How does a binder grip a surface where greasy side chains sit right beside charged ones? That was the problem posed by a PepSY domain-containing protein from Alphaproteobacteria. Its strands displayed leucine, methionine and phenylalanine, which favor burial, among glutamate, lysine and arginine, which need water or a polar partner.

The target sequence: MVLVLLSLPPARAQQAEVKEAAQSFNCKPTKLEVMKQVTGRMPETLYKVSCATPKDAFVLVQCRNRTCTVIR

The starting binder, a nanobody: QLQLVETGGGLVKPGGSLRLSCVVSGFTVSNHLMAWVRQAPGKELEWVSSIVARFDFIYYEDSVKGRFTISTDNAKNTLYLQMSSLKPEDTAVYYCARSVYFSRSTPGEFAHWGQGTQVTVSS

The two are predicted to dock like this:
């Protein structure tokens, strides 16, 4: 149990990729929120990435198969 | 080519209801960030509601919460906005859009959108 806790969290391991995806669409990321996780054979995570620029904006980033892309 | 065609607007009295439709071709509506935005005469675009149907992500502007419902019909590749308890301040041209950003400041920026449908709420 303790060793499992030391190996967490997998969601944080992909945060850099989520930020990079948002940045490629001119979003300067300020906050990442996990909005939904779809489980099963093809698991997916939906992130909401708040932007400093554009002002008062966010993008949605889906991650699956170790690849994160902006929903557009 | 991408096309978004809005229908269902009209004249309605305060307290009334309308359902707007947006028939989409060129992409699968449920896989994208879809939005309704509106523009009243002489005013800037105002974001109304957004959906990513695949993730059941749904978000409303505060002034329409509880009165408007956004949805999709995947078989018809169509986006809907069910409007109830309509008020004179809801009078606007309504556009459906596919967008990269949700933005309260610039809701039409980076969007593909249709020609719009007029909604008029008047006694």
């Amino acid at each position: 149990m303790v060793l499992v806790l030391l190996s967490l969290p997998p969601a944080r391991a992909q945060q850099a990729e989520v930020k990079e995806a948002a940045q490629s669409f001119n979003c300067k990321p300020t906050k990442l929120e996990v909005m939904k996780q779809v489980t099963g054979r093809m698991p997916e995570t939906l992130y909401k990435v708040s932007c400093a620029t554009p002002k008062d904006a966010f993008v949605l980033v889906q991650c699956r198969n170790r690849t994160c892309t902006v929903i557009r | 080519q991408l096309q978004l065609v809005e229908t269902g607007g009209g004249l309605v009295k305060p307290g009334g209801s309308l359902r707007l439709s947006c028939v989409v071709s060129g992409f699968t509506v449920s896989n994208h960030l879809m939005a309704w935005v509106r523009q009243a005469p002489g005013k800037e675009l105002e974001w109304v509601s957004s959906i990513v149907a695949r993730f059941d992500f749904i978000y409303y502007e505060d002034s329409v919460k509880g009165r408007f419902t956004i949805s999709t019909d995947n078989a018809k590749n169509t986006l809907y906005l069910q409007m109830s308890s309509l008020k004179p301040e809801d009078t606007a041209v309504y556009y459906c859009a596919r967008s990269v950003y949700f933005s309260r400041s610039t809701p039409g920026e980076f969007a593909h959108w249709g020609q719009g449908t007029q909604v008029t709420v008047s006694s």

Every structure here, and every gain, loss or tie, was a computational estimate rather than a measurement. Residues are numbered sequentially along each chain, not by an antibody scheme, and all substitutions were in the binder.

## Mutant 1

The modeled interface after p.His32Tyr/p.Val52Ile/p.Ser103Pro was plausibly less stable than that of the start, our first running best. His32 had hydrogen-bonded to the backbone of target Arg72, while Val52 and Ser103 lay against target Ile71 and Ala57. Added bulk or a stiffer CDR3 may have interfered, but without a reliable pose such explanations remain guesses.

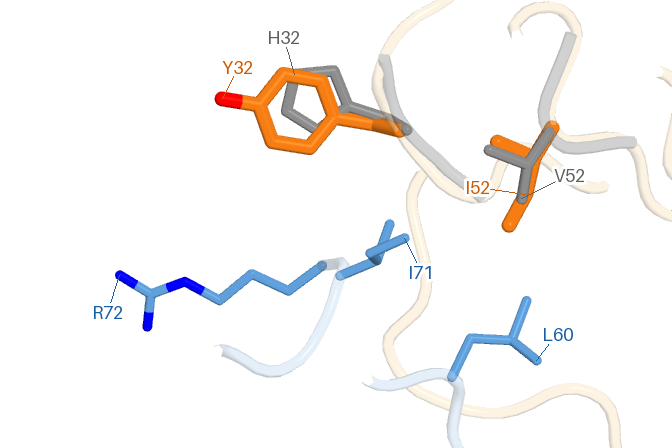
Substitutions p.His32Tyr/p.Val52Ile near target Leu60, Ile71 and Arg72, with old side chains gray, new ones orange and target residues blue. Throughout, dashed lines are the polar contacts of just the one model drawn; the text follows the consensus of the predictions, so the two can differ.

## Mutant 2

It seemed that p.His32Ser/p.Phe55Ile left predicted affinity lower. Phe55, in CDR2, had covered target Leu46, Gln62 and Ile71. The mutant could not be placed with confidence; perhaps the two smaller side chains fell short of their partners.

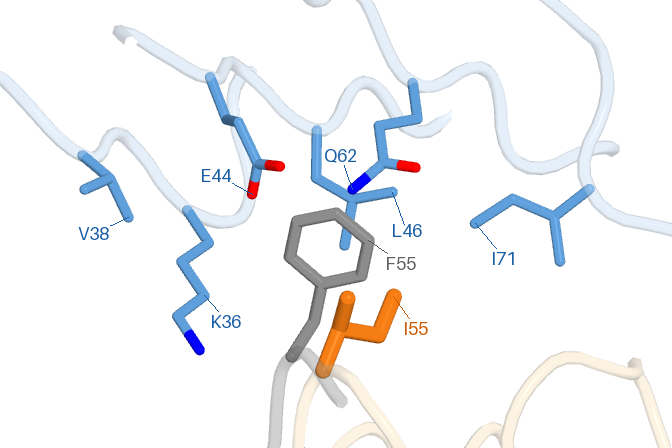
Substitution p.Phe55Ile among target Lys36, Leu46, Gln62 and Ile71.

## Mutant 3

Put simply, p.Val52Asn/p.Arg54Lys was predicted to make the binder stick less tightly. Arg54 had formed a salt bridge with target Glu44 and a hydrogen bond with target Gln62. No dependable pose emerged, but lysine offers fewer hydrogen-bonding options, and asparagine is a polar neighbor for target Ile71.

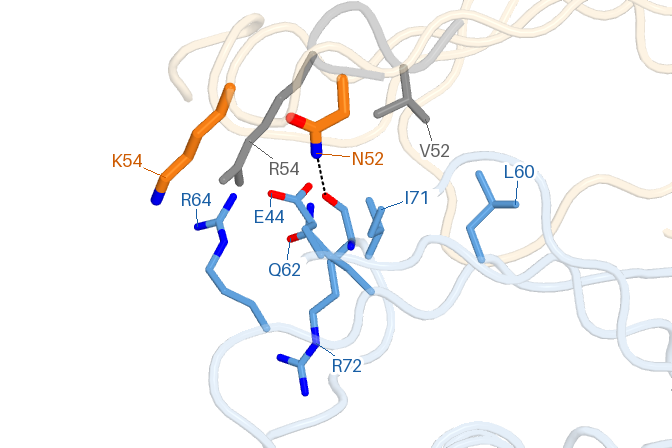
Substitutions p.Val52Asn/p.Arg54Lys near target Glu44, Gln62 and Ile71.

## Mutant 4

Modeled next was p.Val52Met/p.Phe57Tyr, and it appeared to impair binding. Phe57 had rested on a hydrophobic patch of target Met35, Leu46, Phe58 and Leu60. The new arrangement was uncertain, though burying a hydroxyl or accommodating a longer residue 52 could have been costly.

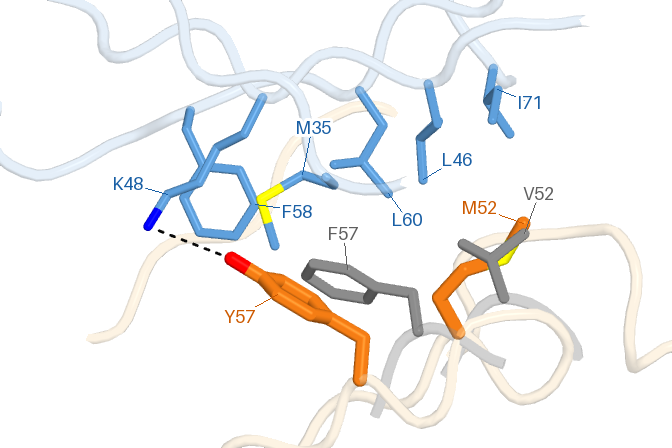
Substitutions p.Val52Met/p.Phe57Tyr by target Met35, Leu46, Phe58 and Ile71.

## Mutant 5

Built from the running best, p.Asp56Arg/p.Phe102Glu was the weaker binder in prediction. Binder Asp56 had only grazed target Lys36, whereas Phe102 had packed against target Phe58 and paired with its backbone. A carboxylate may suit that ring poorly, although no trustworthy structure showed it.

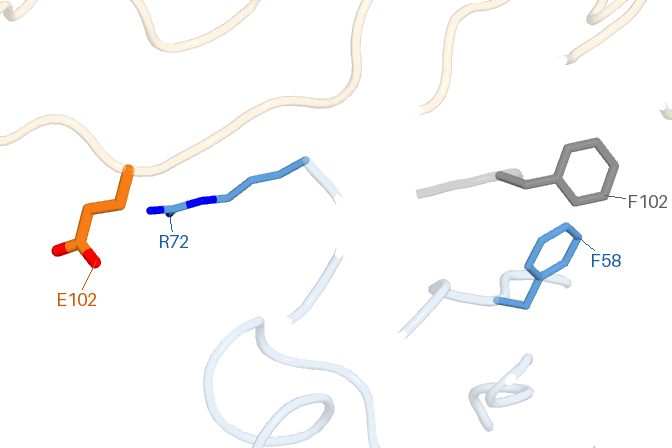
Substitution p.Phe102Glu, laid onto the earlier pose, with target Phe58 and Arg72.

## Mutant 6

The computed interface after p.Asp56Gly/p.Ser103Thr was plausibly as stable as before. Gly56 gave up a marginal contact with target Lys36, and Thr103 met target Ala57 just as serine had. Little changed, and the start remained the running best.

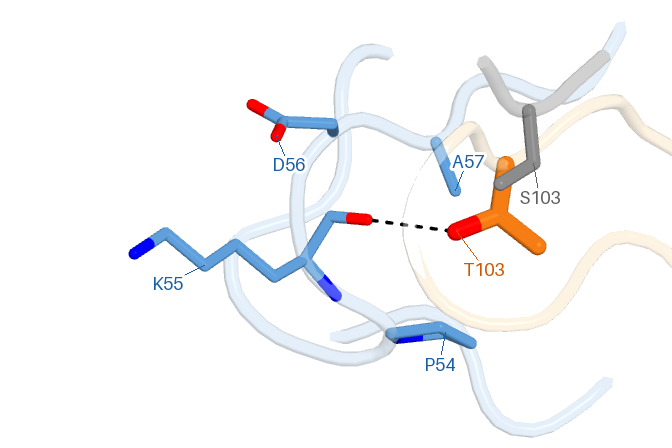
Substitution p.Ser103Thr beside target Pro54 through Ala57.

## Mutant 7

Apparently p.Asn31Asp/p.Phe55Tyr left predicted affinity higher, and both substitutions were carried forward. Residue 31 still only brushed target Ile71. Tyr55 lost a backbone hydrogen bond to target Lys36 but kept the old packing, extended it to target Lys36, Val38 and Glu44, and hydrogen-bonded to target Glu44 and Gln62. A ring with a polar tip suits such a mixed surface, making tyrosine the likelier contributor, though it was not tested alone.

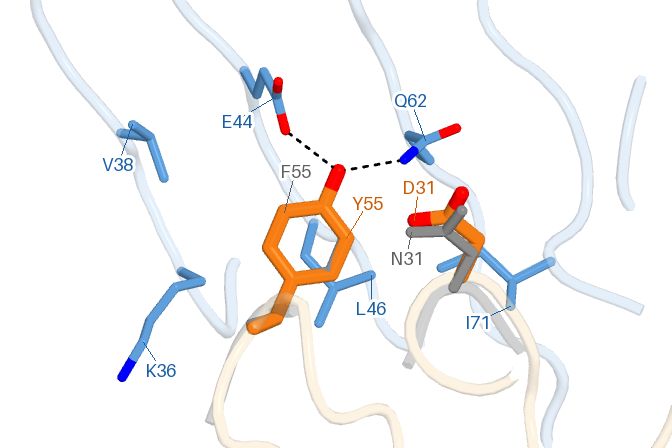
Substitutions p.Asn31Asp/p.Phe55Tyr with target Glu44, Leu46, Gln62 and Ile71.

## Mutant 8

In short, p.Leu33Phe/p.Asp56Gly was expected to make the binder stick far less tightly. Leu33 had lightly touched target Leu60 and Ile71, and the mutant found no convincing pose. Since Gly56 had been tolerated in mutant 6, suspicion fell on the bulkier Phe33.

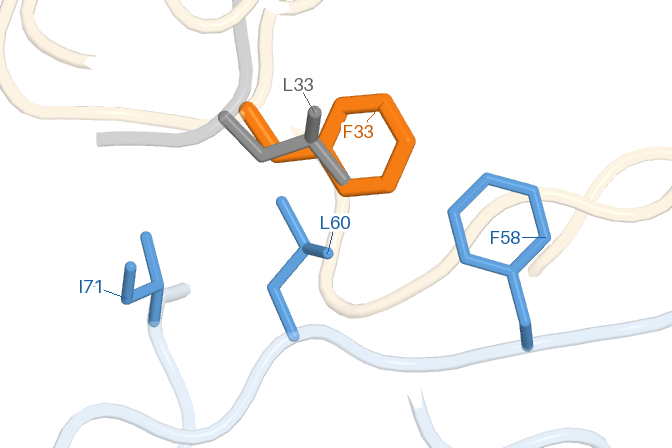
Substitution p.Leu33Phe facing target Phe58, Leu60 and Ile71.

## Mutant 9

When p.Val52Ile/p.Tyr55Trp was modeled, it appeared to weaken binding. Both positions had contacted target Ile71, so enlarging them together may have crowded it. The geometry stayed unresolved, but tryptophan also lacks tyrosine's hydroxyl.

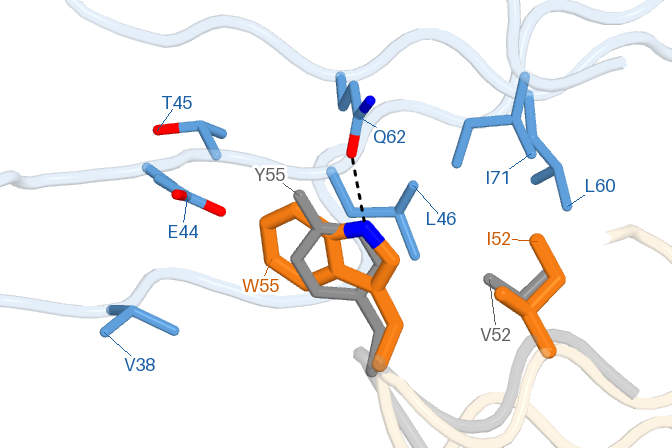
Substitutions p.Val52Ile/p.Tyr55Trp near target Glu44, Gln62 and Ile71.

## Mutant 10

The p.Tyr55Val/p.Phe57Ile variant of the running best was predicted to be the weaker binder. Val55 reached only target Leu46, and Ile57 kept target Leu46 and Leu60 but lost Met35 and Phe58. Binder Arg54 also lost its salt bridge. A new contact between binder Phe102 and target Leu60 apparently could not make up for two missing rings.

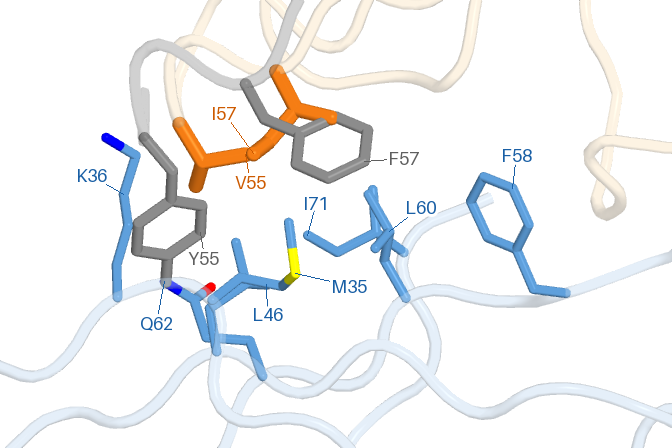
Substitutions p.Tyr55Val/p.Phe57Ile over target Met35, Leu46, Phe58 and Leu60.

## Mutant 11

After p.Asp56Lys/p.Phe57Met, the modeled interface was plausibly less stable. With no secure pose, two explanations stayed open: lysine brought a like charge toward target Lys36, or flexible methionine covered the hydrophobic patch less well than a flat ring.

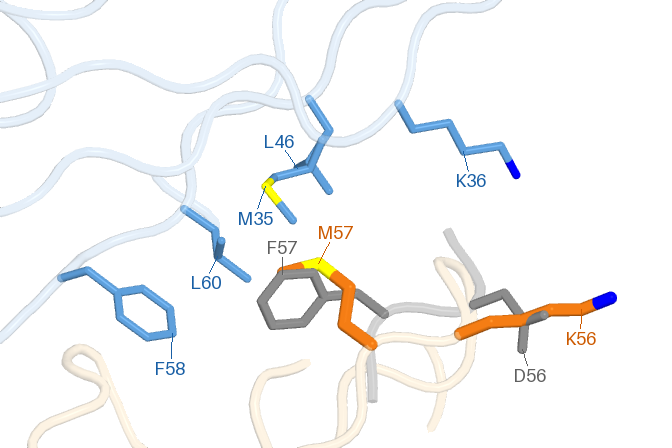
Substitutions p.Asp56Lys/p.Phe57Met near target Met35, Lys36 and Phe58.

## Mutant 12

It seemed that p.Ser99Gly/p.Phe102Met raised computed affinity, and this became the running best. Residue 99 still skimmed target Ile71 and Arg72, and Met102 kept both the packing and the backbone hydrogen bond with target Phe58. The contacts did not explain the gain.

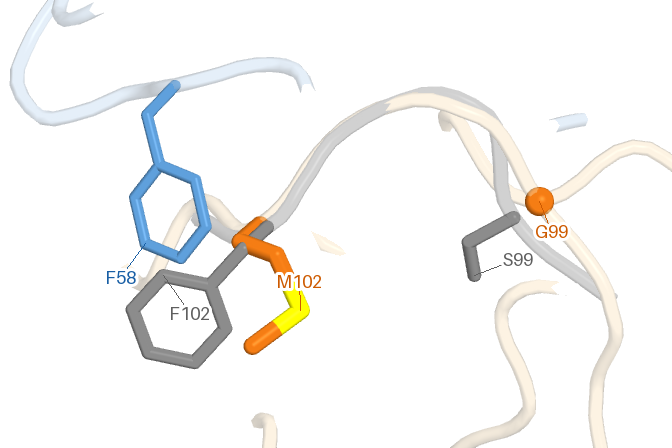
Substitutions p.Ser99Gly/p.Phe102Met with target Phe58.

## Mutant 13

Put simply, p.Leu33Phe/p.Tyr55Phe made the modeled binder stick much less tightly. Phe33 packed against target Phe58, Leu60 and Ile71, and binder Arg54 and Asp56 gained polar contacts. However, residue 55 lost its hydrogen bonds to target Glu44 and Gln62, while binder Arg98 and Tyr101 lost theirs to the target backbone. The additions evidently did not repay those losses.

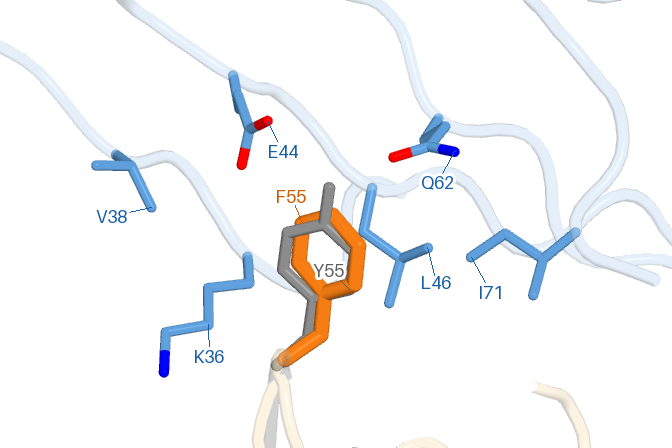
Substitution p.Tyr55Phe beside target Glu44, Leu46 and Gln62.

## Mutant 14

Here the model carried p.Asp31Asn/p.Tyr55Arg, which appeared to impair binding severely. No reliable complex formed. Residue 31 had been peripheral, so the likelier trouble was trading the tyrosine ring for a positive charge near target Lys36 and Arg64.

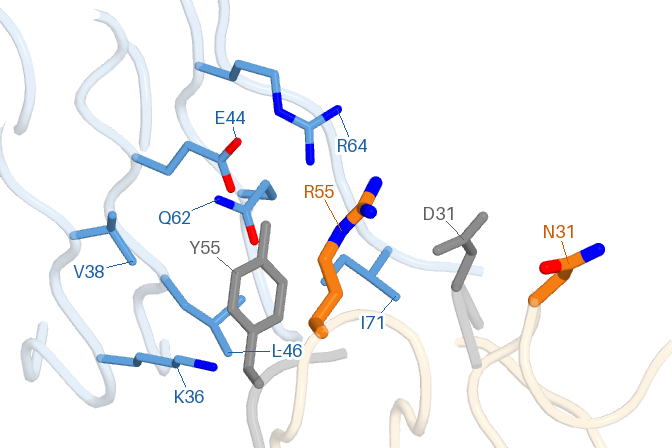
Substitutions p.Asp31Asn/p.Tyr55Arg with target Lys36, Glu44 and Arg64.

## Mutant 15

Made from the running best, p.His32Tyr/p.Tyr55Phe/p.Phe57Ile was predicted to be by far the weaker binder. Its placement was uncertain, but it altered two hydrogen-bonding residues and the ring over the hydrophobic patch. Each substitution had already appeared in a losing mutant, never alone.

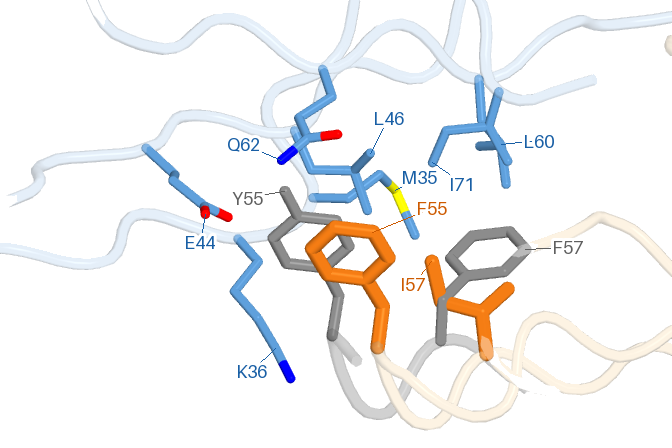
Substitutions p.Tyr55Phe/p.Phe57Ile near target Met35, Glu44, Leu46 and Gln62.

## Mutant 16

The computed interface after p.Val52Trp/p.Asp56Gln was plausibly much less stable. Tryptophan may have been too large for valine's place against target Ile71, though no firm pose confirmed a clash or cleared glutamine of blame.

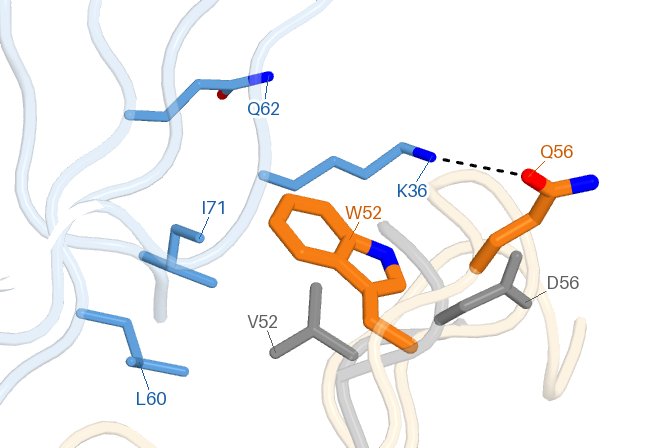
Substitutions p.Val52Trp/p.Asp56Gln by target Lys36, Leu60 and Ile71.

## Mutant 17

It appeared that p.Gly99Pro/p.Met102Phe/p.Phe110Gly left predicted affinity lower. Phe102 retained the contacts with target Phe58, while Pro99 and Gly110 grazed target Arg72. Despite some new CDR3 contacts, binder Tyr55 and Val100 lost some packing, Tyr101 lost its hydrogen bond to target Phe25, and Arg98 met the like charge of target Arg72. Those indirect changes may have been the cost.

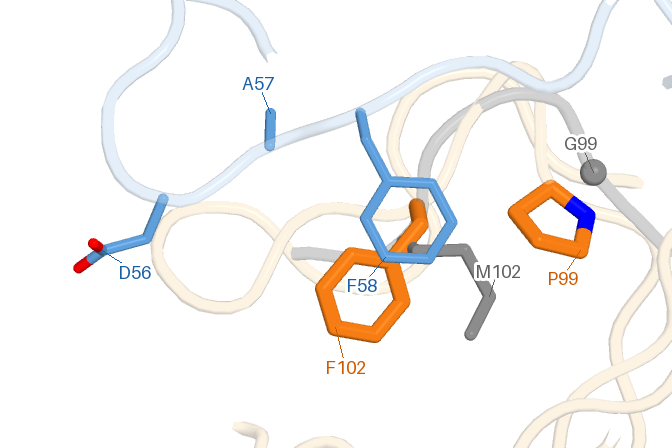
Substitutions p.Gly99Pro/p.Met102Phe near target Asp56, Ala57 and Phe58.

## Mutant 18

In plain terms, p.Met102Phe/p.Thr106Ser/p.Phe110Asn was predicted to make the binder stick far more tightly, giving a new running best. Yet Phe102 let go of target Phe58, Ser106 made no lasting contact, and Asn110 merely brushed target Arg72.

Elsewhere, binder Leu33 gained a backbone-to-backbone hydrogen bond with target Arg72, and Tyr101 packed against target Phe25 and bonded to the backbone of target Leu60. Binder Arg98 lost a hydrogen bond and Val100 its packing. The benefit probably came from this reseating, which could not be assigned to one substitution.

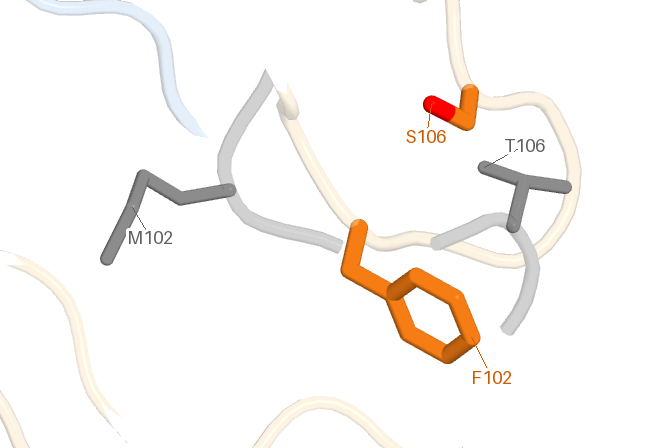
Substitutions p.Met102Phe/p.Thr106Ser, with the old binder laid onto the new pose and no target residue near enough to draw.

## Mutant 19

Modeled in this case was p.Leu33Val/p.Arg104Lys, and it appeared to impair binding greatly. Val33 leaned on target Ile71 but lost the backbone bond to target Arg72, while Lys104 scarcely reached target Asp56. Binder Val100 and Tyr101 reverted to earlier contacts, and Phe57 left target Leu46, suggesting that the reseating had come undone.

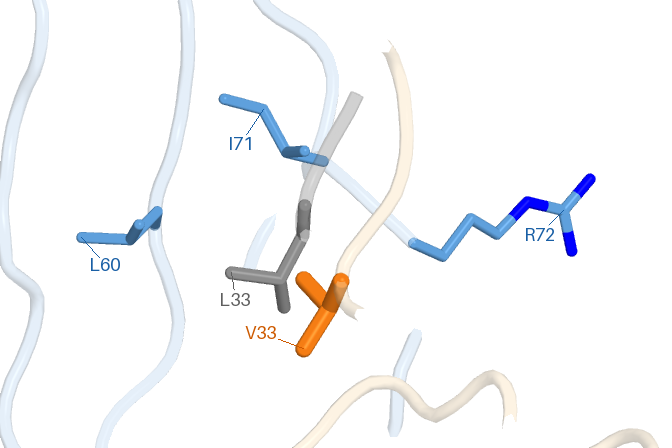
Substitution p.Leu33Val beside target Leu60, Ile71 and Arg72.

## What the target wanted

The best design overall was mutant 18, which carried p.Asn31Asp/p.Phe55Tyr/p.Ser99Gly/p.Thr106Ser/p.Phe110Asn relative to the start. It was predicted to bind far better, with a confidently modeled interface.

Its sequence: QLQLVETGGGLVKPGGSLRLSCVVSGFTVSDHLMAWVRQAPGKELEWVSSIVARYDFIYYEDSVKGRFTISTDNAKNTLYLQMSSLKPEDTAVYYCARGVYFSRSSPGENAHWGQGTQVTVSS

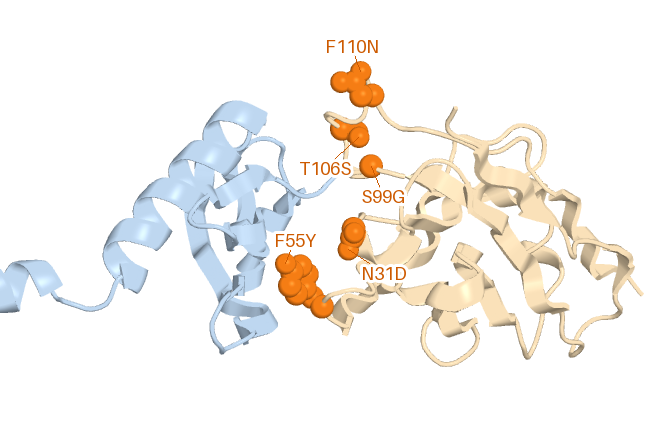
The final complex, with the target pale blue, the binder pale orange and side chains that differ from the start as orange spheres.

The predictions favored a CDR2 built around two rings: tyrosine at 55, to combine packing with hydrogen bonds to target Glu44 and Gln62, and phenylalanine at 57, to cover the hydrophobic patch. Beside them, compact Val52 met target Ile71, while binder Arg54 and the more dispensable Asp56 paired with target Glu44 and Lys36.

They also favored hydrogen bonds to the target's backbone, from binder His32 and Leu33 to target Arg72, and from binder Tyr101 to target Leu60 and Ile71. That tyrosine also packed against target Phe25, Val59, Val70 and Ile71. CDR3 positions with little direct contact were worth varying, apparently because they influenced how these residues sat.

Substitutions always came in groups, so the warnings are inferences. The predictions disfavored designs with a larger or polar residue at binder position 52, with replacements for His32, Leu33 or Phe57, or with a residue 55 lacking either tyrosine's ring or its hydroxyl.